The target was DNA-3-methyladenine glycosylase from Phlebobranchia.

Target sequence: MSRIKSGYNLRMSRKRIPPDDRRQTSKYFKPIPTPDKNKRIDDAFYHVGCQKTAKSLLGMTIARRLGGTTLRCKIVEVEVYTADDKSSHSYNLKQTKRNEAMFMKAGTLYVYMTYGMYYCMNISSAGKGDAVLLRAAEPLEGFEIMQENRAKSTSEKQKKNVTNGPSKLCQALAITKEQDKLDLSTSEEMWLEIGTAVNENEIITCKRIGLNEKRSGDWALKPLRFYIYGNPYVSFKDKLKENNRKI

Starting nanobody, numbered sequentially rather than by an antibody scheme: QVQLVETGGGLVQPGGSLRLSCTASGYTADFSFDNWVRQAPGKGLEWLSGIITIDGAIYYVDSVKGRFTISRDNAKNTLYLQMNSLQPDDTAVYFCARHEDEGGDLDDIDYWGQGTQVTVSS

Predicted structure:
């Protein structure tokens, strides 16, 4: 089978970056207001190890500034990727141009394109090459804009289907490669805020989605996906783990 | 081993419609990214649309948005492409393509169908 033409990647690239505009330094351009929100999560949050960071992210708010509006979602599903993980981009501490963010300070946004067309976002954690994938979130503020962002690529109509998957979440929040390497502790484009803590007994621990045992070996089966029990925005529920949940 | 079989191609007049089907048989993973790709005469492969089975995420290339609709019937393990307002430059062999790993590249498609011919001509 011959290689798939990359014309769709070129089209996206050309439309995203204005060629002559250094951010339109017009005298009519107003500065974007600095967020003064509910408590921004500080740097120490990210320095406690990948799995602990992943579980602590559940219930926290991800905020995305778009022009004069801030979109907010509650994080409800995450996955852990570490440098000793055969399924990770950083396996064996391999650093590439693609995955540089995984090797930057903890709390750095890592955004990558898959299939040349859609994005997934991760948050780097303590430990070189370790990161947490954000799989799903519950909309809190700006849902109509999120729905509009999604409708540009799809006819999605159900509220819970707007952000119940990693690529959907990125589309809804208008996340592209341009947000790669943002420092979540200082960025004015995107940050995390303290949300509602989630008790351990409300967290389902299960295998990750979309890993092929043939490529990832036994790592495809490791219980490195965590989600909030009962939340309707979770992308895929593990019924066996839910049934065996201890109350 | 998955096998993909396309049906529904044929000859249609400009402005007409066709519905393509792609049925998967054999063992399938829980996750797949199911796609339609076409190859016009003398041209390379052009990706058109894809759908993720787990969460239903759907993607289109701009040139077919509004005219083509991808969908999937999970019970029948069948992928569909509804094509409306067909024009002569939609003439191509249409393939379904499946990738069973979420983080892949379109150059690394796991399974391809044999293709079905669509010809738009008066």
């Amino acid at each position: 089978m011959s290689r798939i033409k990359s014309g769709y990647n070129l089209r996206m690239s050309r439309k995203r970056i204005p060629p002559d505009d250094r951010r339109q330094t017009s005298k009519y351009f107003k500065p974007i207001p600095t967020p003064d929100k509910n408590k921004r999560i500080d740097d120490a949050f990210y320095h406690v190890g990948c799995q602990k960071t992943a579980k602590s992210l559940l219930g926290m708010t991800i905020a995305r500034r778009l022009g004069g509006t801030t979109l907010r979602c509650k994080i409800v599903e995450v996955e852990v990727y570490t440098a000793d993980d055969k399924s990770s981009h950083s396996y064996n501490l391999k650093q590439t141009k693609r995955n540089e963010a995984m090797f930057m300070k903890a709390g750095t946004l890592y955004v990558y394109m898959t299939y040349g067309m859609y994005y997934c976002m991760n948050i780097s954690s303590a430990g070189k090459g370790d990161a947490v994938l954000l799989r799903a979130a519950e909309p809190l503020e700006g849902f109509e804009i999120m729905q509009e962002n999604r409708a540009k690529s799809t006819s999605e109509k159900q509220k819970k289907n707007v952000t119940n998957g990693p690529s959907k979440l990125c589309q809804a929040l208008a996340i592209t490669k341009e947000q790669d390497k943002l420092d979540l502790s200082t960025s004015e484009e995107m940050w995390l805020e303290i949300g509602t803590a989630v008790n351990e007994n409300e967290i389902i621990t299960c295998k990750r989605i979309g890993l092929n045992e043939k490529r990832s070996g036994d790592w495809a089966l490791k219980p490195l996906r965590f989600y909030i029990y009962g939340n309707p925005y979770v992308s895929f529920k593990d019924k066996l783990k839910e049934n065996n949940r201890k109350i | 081993q998955v096998q993909l079989v396309e049906t529904g191609g044929g000859l249609v007049q400009p402005g007409g419609s066709l519905r393509l089907s792609c049925t998967a048989s054999g063992y399938t993973a829980d996750f797949s990214f199911d796609n339609w790709v076409r190859q016009a005469p003398g041209k390379g492969l052009e990706w058109l649309s894809g759908i993720i089975t787990i969460d239903g995420a759907i993607y289109y290339v701009d040139s077919v948005k509004g005219r083509f609709t991808i969908s999937r019937d999970n019970a029948k393990n069948t992928l569909y492409l509804q094509m409306n307002s067909l024009q002569p430059d939609d003439t191509a062999v249409y393939f379904c393509a499946r990738h069973e790993d979420e983080g892949g590249d379109l150059d690394d498609i796991d399974y391809w169908g044999q293709g079905t011919q669509v010809t738009v001509s008066s």

All structures and binding effects described here were computed, and none were measured.

The first variant, p.Gly103Phe in CDR3, was predicted to bind better than the starting nanobody. Glycine had only grazed the target's Arg98 and Thr114, whereas the phenyl ring settled among target residues Tyr112, Cys120, Leu133 and Leu211. Next to it, the binder's Glu102 gained a backbone hydrogen bond with the target's Tyr118. The likely explanation was that the ring filled a largely nonpolar pocket that glycine had left empty. This variant became the template, the design on which further mutations were made.

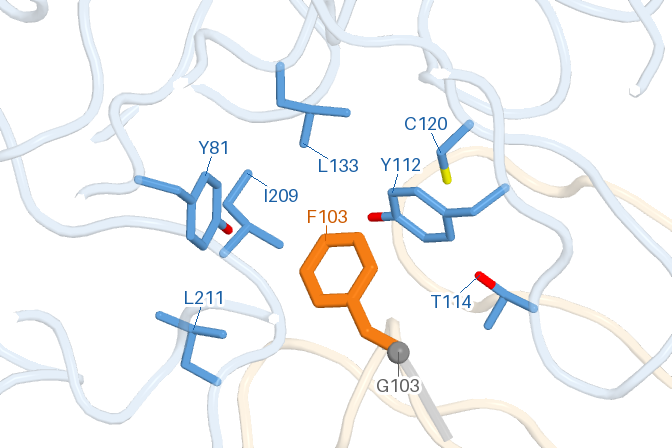
The p.Gly103Phe site, with the old residue in gray, the new side chain in orange and target residues, including Tyr112, Cys120, Leu133 and Leu211, in blue. Each close-up shows one of several predicted models, with close polar atoms joined by dashes; the text counts only contacts that most of the models share.

With p.Phe33Ser in CDR1, the nanobody was predicted to bind far more weakly than the template. Phe33 had rested against the target's Tyr115, Met117 and Tyr118, but serine hardly reached Tyr115. The binder shifted, and CDR3 lost backbone hydrogen bonds with the target's Tyr115 and Tyr118. Framework Trp47 picked up contacts with those tyrosines, apparently without making up for the missing ring. A small polar side chain seemed a poor cover for this aromatic and methionine surface, and Phe33 stayed.

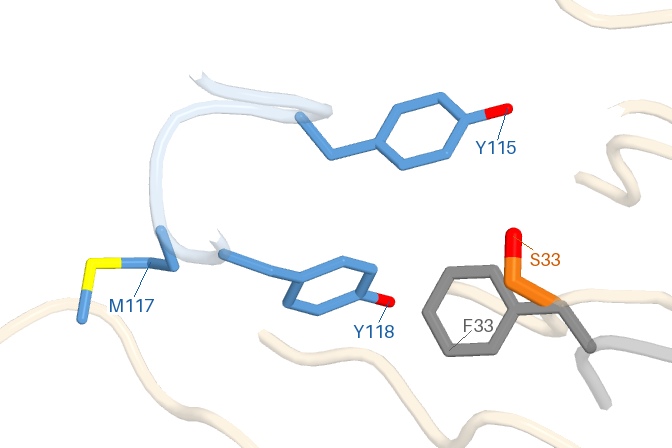
The p.Phe33Ser site beside target residues Tyr115, Met117 and Tyr118.

Adding a hydroxyl to the CDR3 ring, p.Phe103Tyr, was predicted to impair binding. Tyrosine still touched the target's Tyr112 and Leu211, and even hydrogen-bonded to Tyr112, but it traded Cys120 and Leu133 for the target's Tyr81 and His89. Accommodating the hydroxyl probably drew the ring away from the nonpolar part of the pocket, at a cost the new bond did not repay. The template kept phenylalanine.

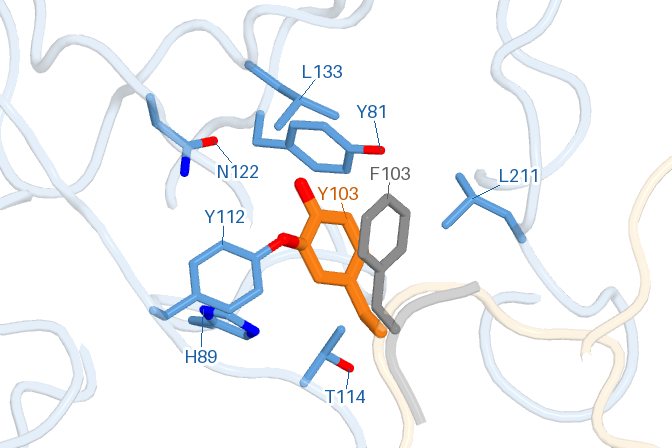
The p.Phe103Tyr mutation among target residues Tyr81, His89, Tyr112, Leu133 and Leu211.

For p.Asp101Ser, also in CDR3, the predicted effect was positive. In the template, Asp101 had offered only a backbone hydrogen bond with the target's Tyr115, no longer forming the salt bridge to target Arg215 seen in the starting design. Serine preserved the Tyr115 bond and added one to the backbone of the target's Gly210. A short, neutral hydroxyl may have suited this spot better than a carboxylate without a steady partner.

Elsewhere, the binder's Leu45 and Asp62 gained contacts with the target's Ser2 and Asn9, and its Gly104 formed a backbone hydrogen bond with target Thr114. The target's Tyr115 lost a hydrogen bond with the binder's His99 and contact with its Leu106, so the effect was not purely local. Ser101 joined Phe103 in the template.

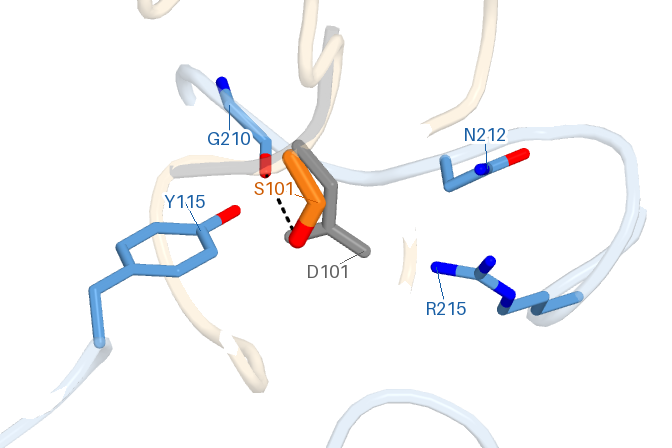
The p.Asp101Ser site with target residues Tyr115, Gly210, Asn212 and Arg215.

The CDR2 variant p.Tyr59Arg was predicted to bind worse than this updated template. Tyr59 had lain against the target's Tyr8 and Tyr118 and hydrogen-bonded to its Ser167. Arginine stayed on Tyr118, touched the target's Met117 and bonded to its backbone, but gave up Tyr8 and Ser167. The binder's Trp47 and Asp62 also lost their contacts with target Ser6 and Asn9, suggesting a looser hold on the target's N-terminal segment. The mutation was dropped.

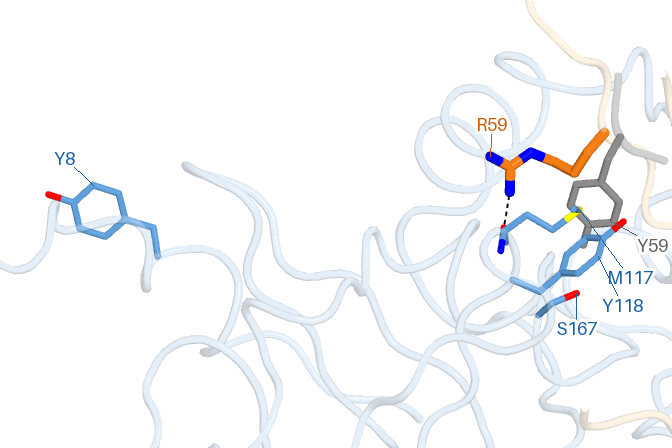
The p.Tyr59Arg mutation near target residues Tyr8, Met117, Tyr118 and Ser167.

Predicted binding was essentially unchanged by p.His99Asn in CDR3. Both side chains leaned on the target's Tyr115, and asparagine added a hydrogen bond to it. The binder's Leu106 also regained contact with that tyrosine, and its Asp108 formed a salt bridge with target Arg215. The contacts did not explain why these additions brought no clear benefit, and the template retained His99.

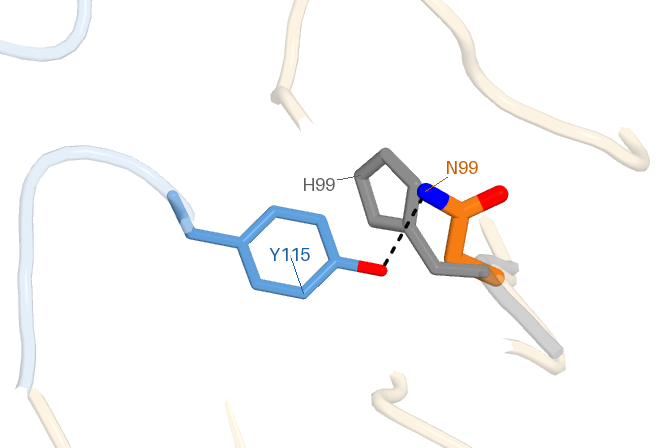
The p.His99Asn site next to the target's Tyr115.

The combination p.Tyr59Leu/p.Leu106Phe/p.Asp110Trp, spanning CDR2 and CDR3, was predicted to bind much worse. Leu59 touched the target's Met117, Tyr118 and Ser153, but lacked tyrosine's contact with Tyr8 and its hydrogen bond to Ser167. Leu106 had nestled against target Ile4, Ser6 and Met117, whereas Phe106 merely brushed Arg215. Trp110 exchanged a salt bridge with the target's Arg215 for contact with its Ile4.

The binder moved, and although its Asp55 gained hydrogen bonds with target Ser167, framework Leu45 lost its backbone pairing with target Lys5. Any of these mutations could have contributed to the loss, and none was kept.

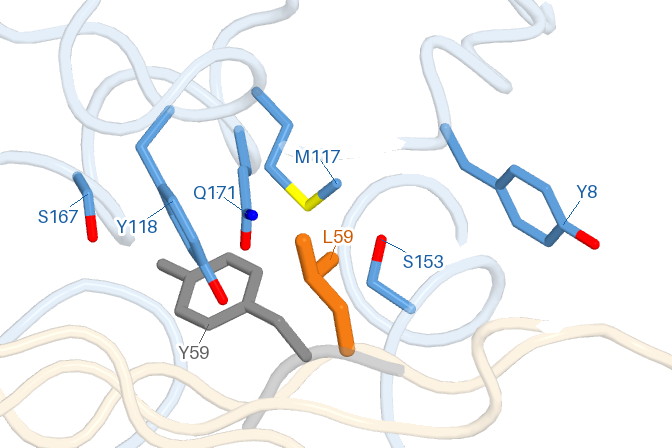
The p.Tyr59Leu site with target residues including Tyr8, Met117, Tyr118, Ser153 and Ser167.

For p.Ile54Asn/p.Phe103Tyr/p.Asp107Ser, the predicted effect was strongly negative. The complex could not be modelled reliably, so only the old contacts offered clues. Ile54 in CDR2 had touched the target's Phe236, Phe103 had filled the nonpolar pocket, and Asp107 in CDR3 had formed a salt bridge with target Arg3 and a hydrogen bond to the backbone of target Ile4. Tyr103 had already been unfavorable alone, and removing a hydrophobic contact and a charge pair may have compounded that. The template stood.

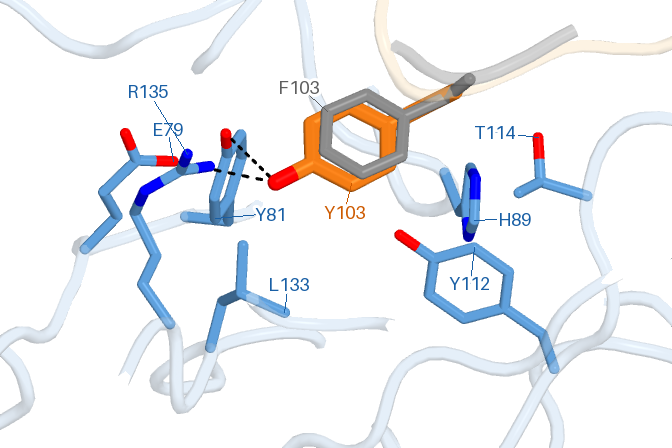
The p.Phe103Tyr site with target residues including Tyr81, His89, Tyr112 and Leu133.

Enlarging a CDR1 ring with p.Phe31Trp gave a variant predicted to bind more weakly. Tryptophan lay against the target's Ile209 and Gly210 just as phenylalanine had, so the extra bulk found no new partner. In CDR3, Glu102 and Gly104 lost backbone hydrogen bonds with target Tyr118 and Thr114, and Phe103 lost touch with target Cys120. In this background, the larger ring may have nudged the neighboring loop out of place. The template was left as it was.

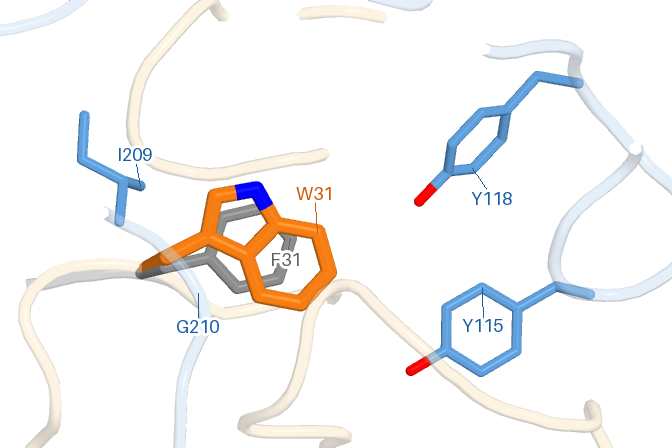
The p.Phe31Trp mutation with target residues Tyr115, Tyr118, Ile209 and Gly210.

Changing the residues around Phe103 with p.Ser101Gly/p.Glu102Phe/p.Gly104Arg was predicted to impair binding severely. No dependable bound arrangement emerged, leaving the new contacts unknown. In the template, these positions had made backbone-mediated hydrogen bonds with the target's Thr114, Tyr115, Tyr118 and Gly210, and Glu102 had paired with its Arg135. Phenylalanine could not supply that charge, arginine may have been too bulky where glycine had approached so closely, and Gly101 may have loosened the loop. These possibilities could not be separated, and the variant was set aside.

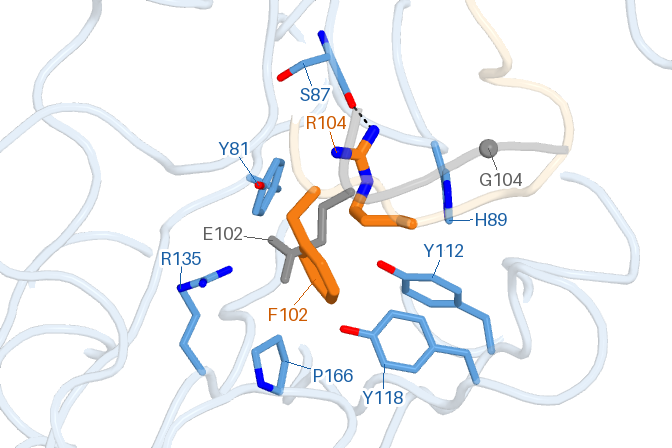
The p.Glu102Phe/p.Gly104Arg mutations with target residues including Tyr112, Tyr118 and Arg135.

The variant p.Ile54Val/p.Leu106Gln/p.Tyr111Gln was predicted to bind about as well as the template. Valine kept the contact with target Phe236 and added Ile209. Gln106 left the target's Ile4, Ser6 and Met117 for its Tyr115 and Gly116, hydrogen-bonding to the Tyr115 backbone. Neither residue at binder position 111 had a lasting partner on the target. As the nanobody repositioned, Phe103 gained a backbone hydrogen bond with target Tyr115, while framework Leu45 came away from the target's N-terminal segment. Gains and losses plausibly cancelled, and the mutations were not carried forward.

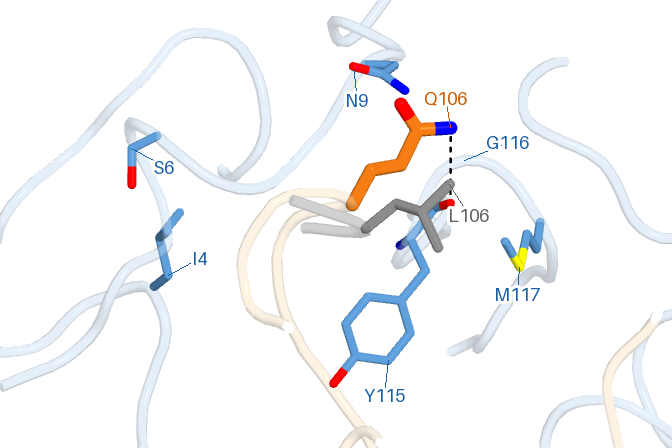
The p.Leu106Gln site with target residues including Ile4, Ser6, Tyr115, Gly116 and Met117.

The reversion p.Phe103Gly was predicted to bind far worse. The ring's contacts with target Tyr112, Cys120, Leu133 and Leu211 vanished, and glycine only skimmed the nearby surface. The binder's Glu102 ended up near the target's Glu79, a potentially repulsive pairing, and some CDR1 and framework contacts disappeared. Small gains at the binder's Tyr59 and His99 did not compensate. This supported the idea that filling the pocket still mattered with Ser101 present, and Phe103 remained.

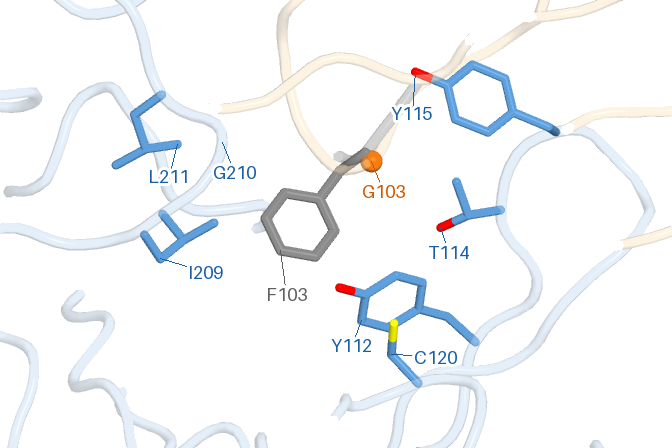
The p.Phe103Gly site among target residues including Tyr112, Thr114, Cys120 and Leu211.

In CDR2, p.Asp55Thr had a large negative predicted effect. Aspartate had sat against the target's Gly165 and Lys168 and made a backbone hydrogen bond with the lysine. Threonine managed only a glancing contact with target Ser235, and the binder's Leu45, Trp47 and Tyr59 lost contacts with the target's N-terminal segment. A carboxylate probably suited this site, at the start of a helix and near a lysine, better than a neutral, branched side chain did. Asp55 was retained.

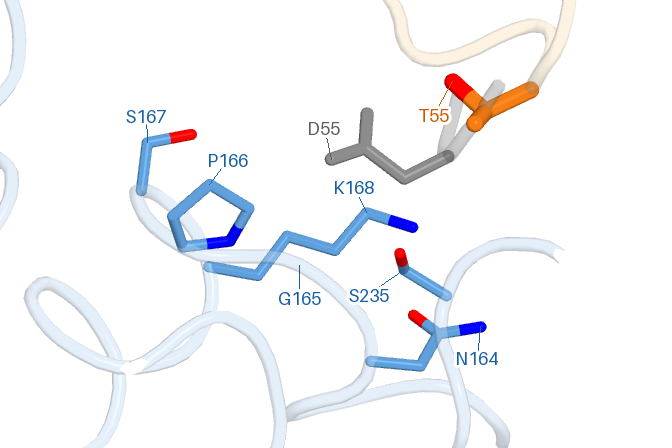
The p.Asp55Thr mutation with target residues including Gly165, Ser167, Lys168 and Ser235.

With a mutation in each CDR, p.Phe31Trp/p.Ala57Gln/p.His99Asn was predicted to bind more tightly than the template. Ala57 had scarcely reached the target's Ser167 and Lys168, whereas the longer glutamine hydrogen-bonded to target Arg150 and Ser167 and lay along Lys168. Trp31 stayed on target Ile209 and Gly210, and Asn99 again added a hydrogen bond to target Tyr115. The binder's Leu106 and Asp108 gained contacts with target Tyr115 and Arg215, while its Asp30, Ile52 and Asp55 gave up some interactions.

Trp31 alone had been unfavorable and Asn99 alone neutral, which made Gln57 a tempting explanation. It was never tested alone, however, and the mutations may have depended on one another. All three were kept.

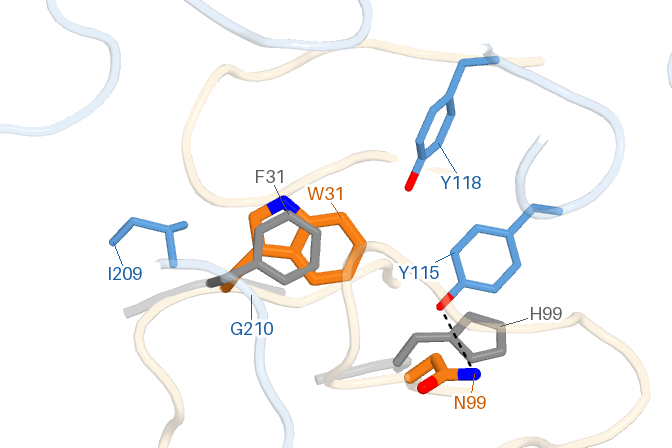
The p.Phe31Trp/p.His99Asn mutations with target residues Tyr115, Tyr118, Ile209 and Gly210.

That variant was the best overall. It carried p.Phe31Trp/p.Ala57Gln/p.His99Asn/p.Asp101Ser/p.Gly103Phe and was predicted to bind far better than the starting nanobody, with a confidently modelled interface.

Final sequence: QVQLVETGGGLVQPGGSLRLSCTASGYTADWSFDNWVRQAPGKGLEWLSGIITIDGQIYYVDSVKGRFTISRDNAKNTLYLQMNSLQPDDTAVYFCARNESEFGDLDDIDYWGQGTQVTVSS

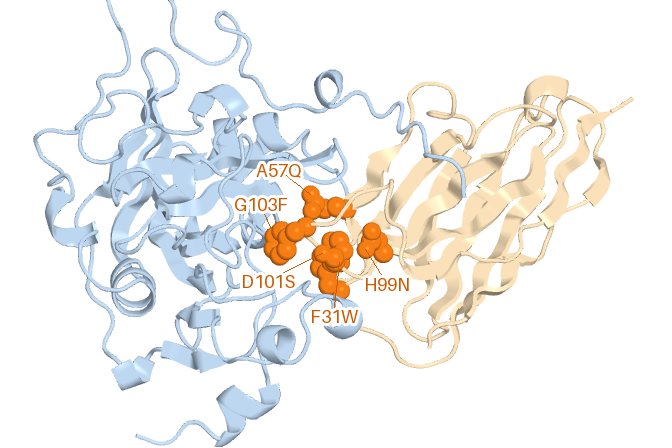
The whole final complex, with the target in pale blue, the binder in pale orange and the side chains that differ from the start as orange spheres.

Taken together, the predictions favored a binder with phenylalanine at 103, filling the target pocket of Tyr112, Cys120, Leu133 and Leu211, and with Phe33 covering the target's Tyr115 and Met117. Around Phe103, they preferred serine to aspartate at 101. The best design also kept Glu102 paired with target Arg135 and glycine at 104, although those positions were only changed as part of a group. In CDR2, the predictions favored aspartate at 55 beside target Lys168 and tyrosine at 59 against target Tyr8. Gln57, reaching target Arg150 and Ser167, was favored in the company of Trp31 and Asn99.

With less direct support, the models also favored acidic residues at binder positions 107, 108 and 110 facing the target's Arg3 and Arg215, and hydrophobic framework residues Leu45 and Trp47 along its N-terminal segment. Valine at 54 and glutamine at 106 and 111 were tolerated together. The predictions argued against stripping the rings from 33 or 103, adding a hydroxyl at 103, placing threonine at 55 or arginine at 59, enlarging 31 on its own, or rewriting the residues around Phe103 all at once.